Interviewer: The target is a DUF7674 family protein from Burkholderiales: MMEEVHTIFLNNLTRIQAIHQAKVAAVQYWGDDIPLTVLFAELGRAIVSEFEKFSHEERAYVFDVVEQGMNSSDAVLSTAVATGLLEAISAKISKDPNLDRKLDSQLGTVSKKYLNDWSNWHTSK

The starting nanobody, numbered sequentially along its chain, is: QVQLVESGGGLVQAGGSLRLSCAASGYTSSILFMGWFRQAPGKEREGVAAMGSGSGSTLYADSVKGRFTISRDKGKNTVYLQMDSLKPEDTATYYCAAYVLVSRNDIEFQWGQGTQVTVSS

Designer: Every structure and outcome here comes from a prediction model, with nothing measured in a lab.

Interviewer: What does S55G/Y99T do to the nanobody?

Designer: Predicted binding is reduced. Tyr99 in CDR3 lies against target Tyr114 and hydrogen-bonds to Asp117, while Ser55 in CDR2 only grazes the target. Threonine is probably too short to replace the tyrosine, though the two mutations cannot be separated.

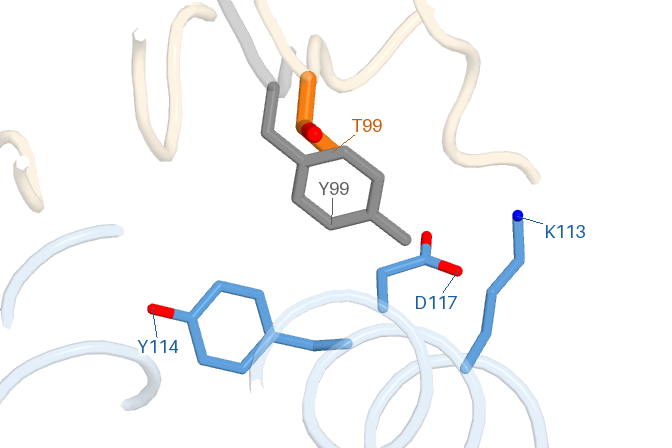
Y99T beside target Lys113, Tyr114 and Asp117, with the old side chain gray, the new one orange and target residues blue. Each close-up shows one of several predicted models, with close polar atoms joined by dashes; the discussion ignores those that don't recur across predictions.

Interviewer: How about S29H/D106A?

Designer: That design is less likely to bind, by the model. Ser29 in CDR1 only brushes target Ala75 and Thr79, and Asp106 in CDR3 has no consistent partner, so the contacts don't explain the loss.

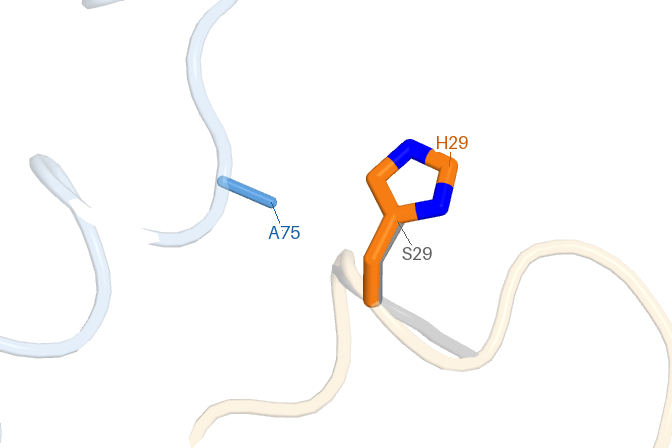
S29H, laid onto the baseline's pose, near target Ala75.

Interviewer: And A50I/Y99T?

Designer: It is expected to hurt. Ala50 in CDR2 rests on target Trp121, and the model cannot place the variant reliably. Giving up the binder's Tyr99 ring and hydrogen bond is again a plausible cause, but isoleucine may contribute.

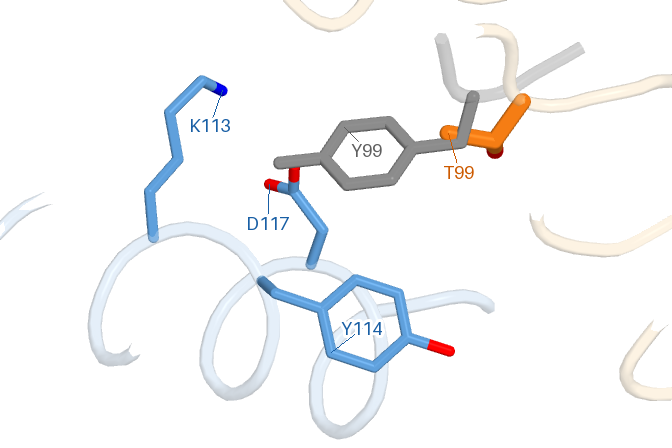
Y99T with target Lys113, Tyr114 and Asp117.

Interviewer: What happens with F33L/G54S?

Designer: The pair is predicted to diminish binding. Phe33 in CDR1 meets target Tyr114 and Trp118, and leucine may fit those rings less well. Serine could also crowd the spot where binder Gly54 skims target Thr37, Thr79 and Thr83. The starting design remains the baseline.

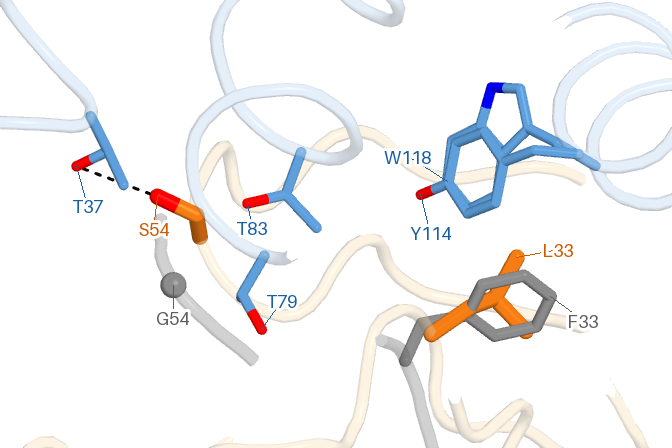
G54S and F33L with target Thr37, Thr79, Thr83, Tyr114 and Trp118.

Interviewer: What about A50P/I107L?

Designer: Predicted binding is greatly improved, and this becomes the baseline. Pro50 keeps alanine's contact with target Trp121 and adds Trp118, which binder Ser57 now touches too. In CDR3, Leu107 meets target Val110, Lys113 and Tyr114, just as isoleucine does. Proline's ring often sits well against tryptophan, and leucine's shape may fit better, so either could be responsible.

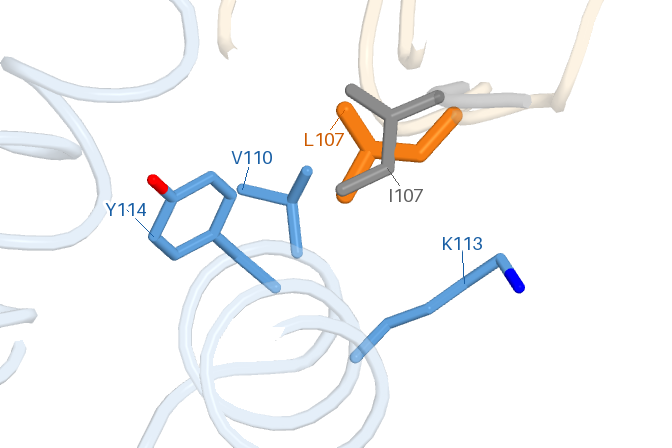
I107L against target Val110, Lys113 and Tyr114.

Interviewer: How does L32A/F33D fare?

Designer: It is far less likely to bind, by the model. Binder Leu32 covers target Thr79, Ala82 and Tyr114, while binder Phe33 reaches Tyr114, Asp117, Trp118 and Trp121. Shrinking one and charging the other probably strips away hydrophobic packing, and aspartate may repel target Asp117.

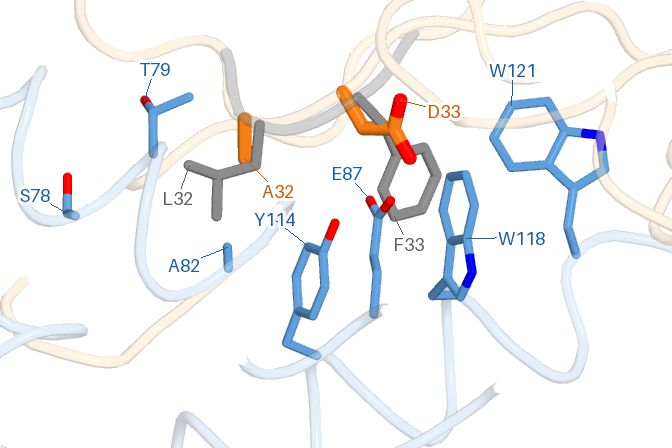
L32A and F33D, laid onto the baseline's pose, near target Thr79, Ala82, Tyr114, Trp118 and Trp121.

Interviewer: And L107P?

Designer: This is expected to hurt badly. Leucine's contacts with target Val110, Lys113 and Tyr114 give way to an uncertain docking. Proline has less reach and restricts the backbone, so it may both leave a gap and distort CDR3.

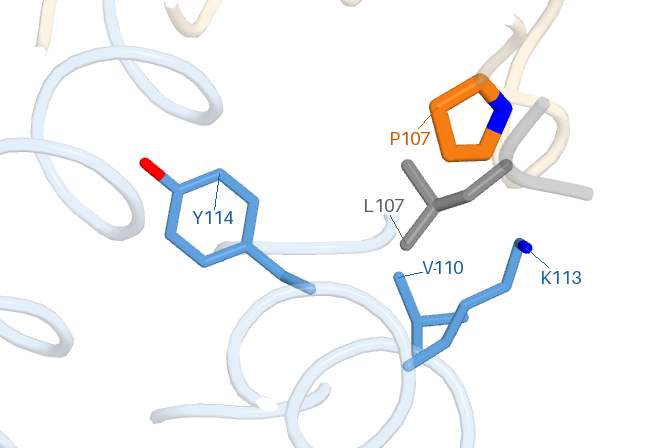
L107P beside target Val110, Lys113 and Tyr114.

Interviewer: What does G35S/G52Y do?

Designer: Predicted binding is sharply reduced. Binder Gly35 lies just within reach of target Trp121, and binder Gly52 of target Thr83, Glu87 and Trp118. The new side chains may fit poorly or alter the backbone, but without a dependable model of the complex the cause stays open.

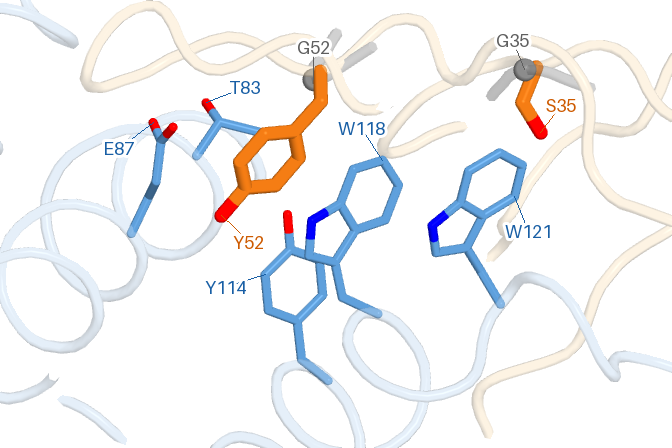
G52Y and G35S with target Thr83, Glu87, Tyr114, Trp118 and Trp121.

Interviewer: How about G54D?

Designer: It is predicted to diminish binding. Asp54 hydrogen-bonds to target Thr37 and touches Thr79, but the backbone hydrogen bonds from binder positions 54 and 55 to target Thr83 disappear. The new contacts apparently don't repay that loss.

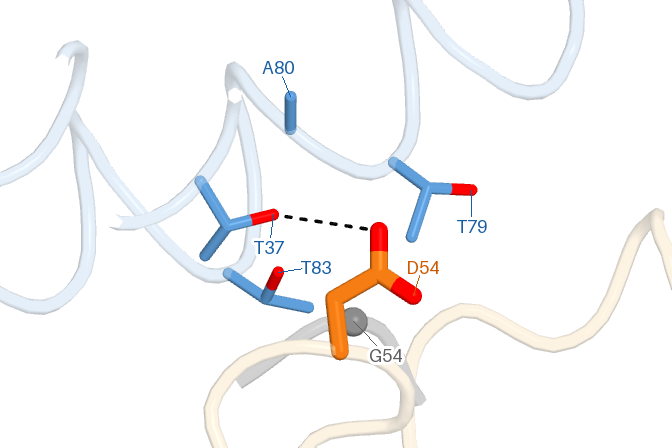
G54D among target Thr37, Thr79, Ala80 and Thr83.

Interviewer: And A97I/L107H?

Designer: By the model, this design is much less likely to bind. Binder Ala97 hardly reaches target Trp121, whereas Leu107 sits on the target's Val110, Lys113 and Tyr114. The more polar histidine may suit that patch poorly, though added bulk at 97 could also matter.

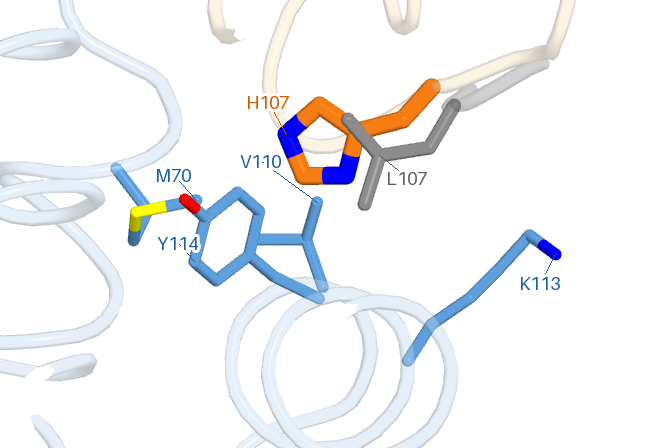
L107H, laid onto the baseline's pose, near target Met70, Val110, Lys113 and Tyr114.

Interviewer: What comes of L32I/N105H?

Designer: Predicted binding is greatly reduced. In the baseline, binder Asn105 hydrogen-bonds to target Asn71 through both backbone and side chain, and binder Leu32 contacts target Thr79, Ala82 and Tyr114. Histidine may disrupt the polar pairing, but this design doesn't isolate it.

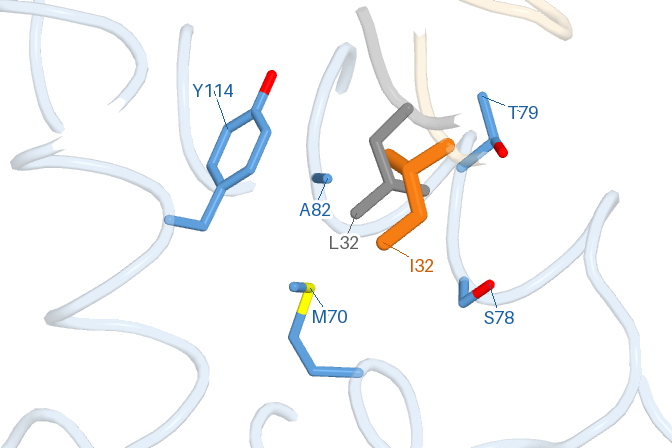
L32I with target Met70, Ser78, Thr79, Ala82 and Tyr114.

Interviewer: And L32I/G52R?

Designer: This pair is predicted to boost binding, and both mutations join the baseline. Where glycine offers almost nothing, Arg52 lies along target Glu87 and Trp118 and hydrogen-bonds to Ser90. Its positive charge plausibly suits both the acid and the aromatic ring. Ile32 trades target Thr79 for Thr83, keeping Ala82 and Tyr114. The gain comes despite binder Ser55 losing target Thr83 and binder Ser57 losing Trp118. Since isoleucine is accommodated here, N105H looks the likelier culprit in the previous design.

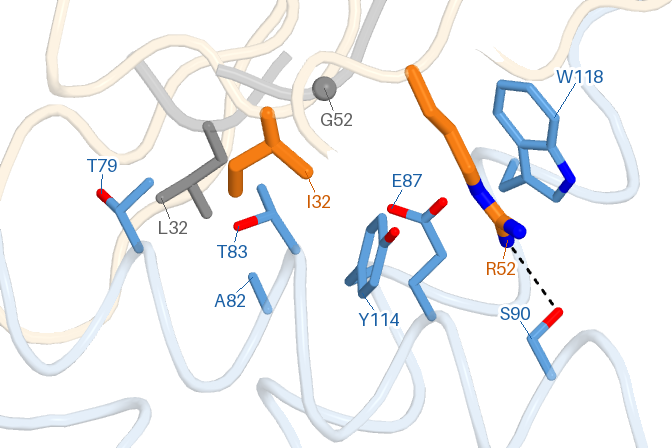
L32I and G52R with target Ala82, Thr83, Glu87, Ser90, Tyr114 and Trp118.

Interviewer: What about R52N/F109I?

Designer: It is expected to hurt severely. Asparagine lacks arginine's charge and probably its reach toward target Glu87, Ser90 and Trp118. Phe109 in CDR3 also gives up the ring that rests against target Lys125, so the blame may be shared.

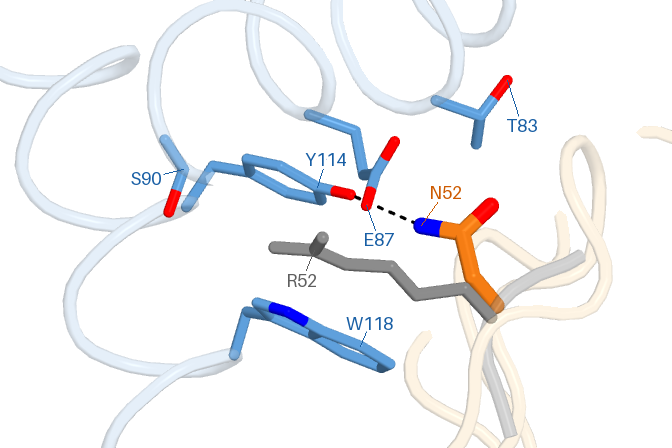
R52N near target Thr83, Glu87, Ser90, Tyr114 and Trp118.

Interviewer: How does R52E/Y99R fare?

Designer: The model makes it far less likely to bind and finds no convincing arrangement. Glutamate would put a negative charge near target Glu87. Arginine at 99 could in principle pair with target Asp117, but sacrifices the ring lying against Tyr114.

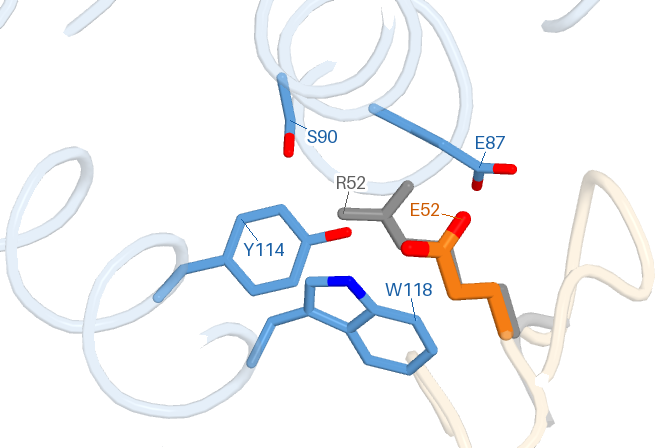
R52E, laid onto the baseline's pose, near target Glu87, Ser90, Tyr114 and Trp118.

Interviewer: And R52E alone?

Designer: Predicted binding is again greatly reduced. Glu52 touches target Thr83 and Trp118 and hydrogen-bonds to Tyr114, but loses the Ser90 bond and sits close to the target's negative Glu87. Binder Asn105 gains a backbone hydrogen bond to target Asn71, while binder Ile32, Phe37 and Glu44 lose target Thr83, Lys125 and Ser124, respectively. This isolates position 52, with charge repulsion a likely explanation.

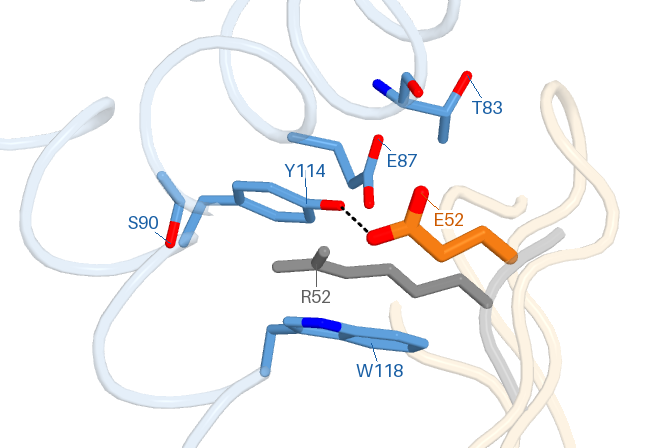
R52E with target Thr83, Glu87, Ser90, Tyr114 and Trp118.

Interviewer: What does L107R/F109L do?

Designer: It is predicted to diminish binding markedly. Arginine replaces a hydrophobic contact with a positive charge near target Lys113, and leucine removes the ring beside target Lys125. Neither is isolated, but the result fits the proline and histidine designs in suggesting that 107 needs a sizeable aliphatic side chain.

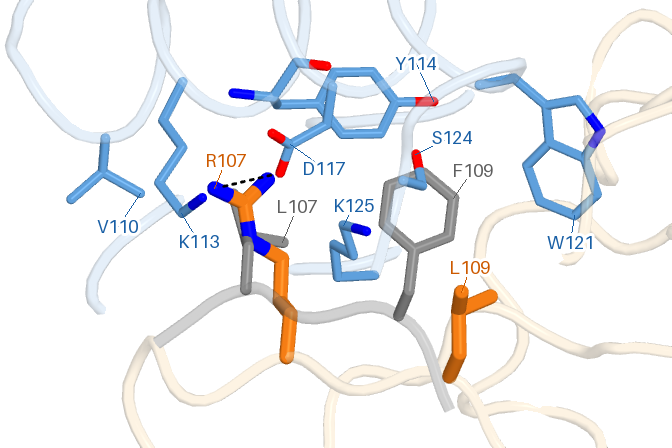
L107R and F109L near target Val110, Lys113, Tyr114, Trp121 and Lys125.

Interviewer: How about Y99N/N105I?

Designer: That is expected to hurt a great deal. Binder Asn105 only brushes target Asn71 and Val110 in this baseline, so suspicion falls more on position 99. Asparagine can hydrogen-bond, but probably cannot both cover target Tyr114 and reach Asp117 as tyrosine does.

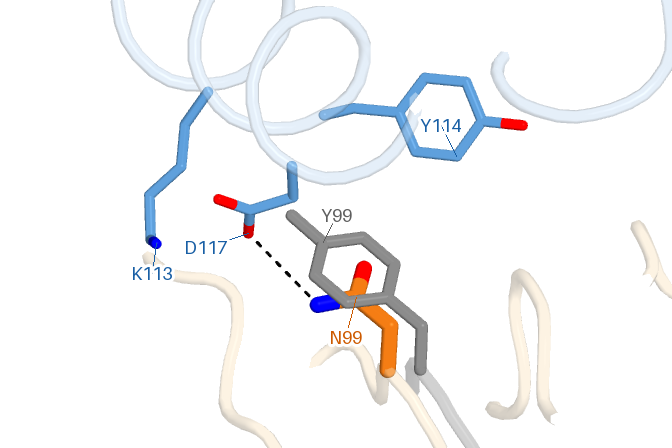
Y99N beside target Lys113, Tyr114 and Asp117.

Interviewer: And L101F?

Designer: Predicted binding is improved, and the mutation is kept. In CDR3, Leu101 contacts only target Ser78, whereas Phe101 also reaches Met70 and Val110, so the larger ring appears to cover more hydrophobic surface. Binder Arg104 also gains a hydrogen bond to the backbone of target Asn71 and a contact with Ser72.

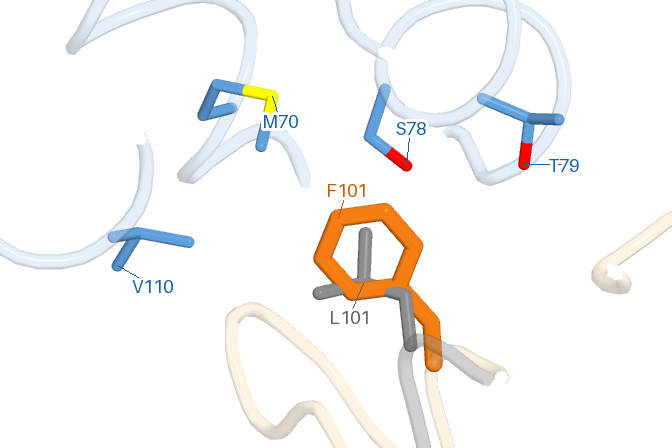
L101F with target Met70, Ser78, Thr79 and Val110.

Interviewer: Which design is best overall?

Designer: The one carrying L32I/A50P/G52R/L101F/I107L, which by the model is far more likely to bind than the start: QVQLVESGGGLVQAGGSLRLSCAASGYTSSIIFMGWFRQAPGKEREGVAPMRSGSGSTLYADSVKGRFTISRDKGKNTVYLQMDSLKPEDTATYYCAAYVFVSRNDLEFQWGQGTQVTVSS

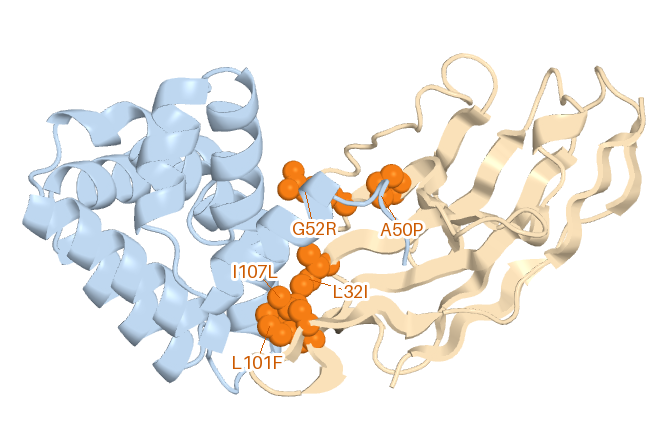
The final complex, with the target pale blue, the binder pale orange and side chains that differ from the start as orange spheres.

Interviewer: What does this target want from a binder?

Designer: The predictions favor hydrophobic and aromatic cover for the target's Tyr114, Trp118 and Trp121, supplied by binder Ile32, Phe33, Pro50, Leu59 and Tyr99, the last also hydrogen-bonding to target Asp117. Alongside, they favor leucine at 107 against target Val110, Lys113 and Tyr114, and phenylalanine at 101 reaching Met70. Position 52 does best with a long, positive side chain beside target Glu87 and Ser90. Around this core, binder Arg104 and Asn105 hydrogen-bond to target Asn71, while Phe109 and nearby framework residues hold the target's terminal Lys125.

They argue most directly against an acid at 52 or 54 and proline at 107. With less certainty, because the mutations come in pairs, they also disfavor polar or charged side chains at 107, replacing Asn105, and removing the aromatic rings at 33, 99 and 109.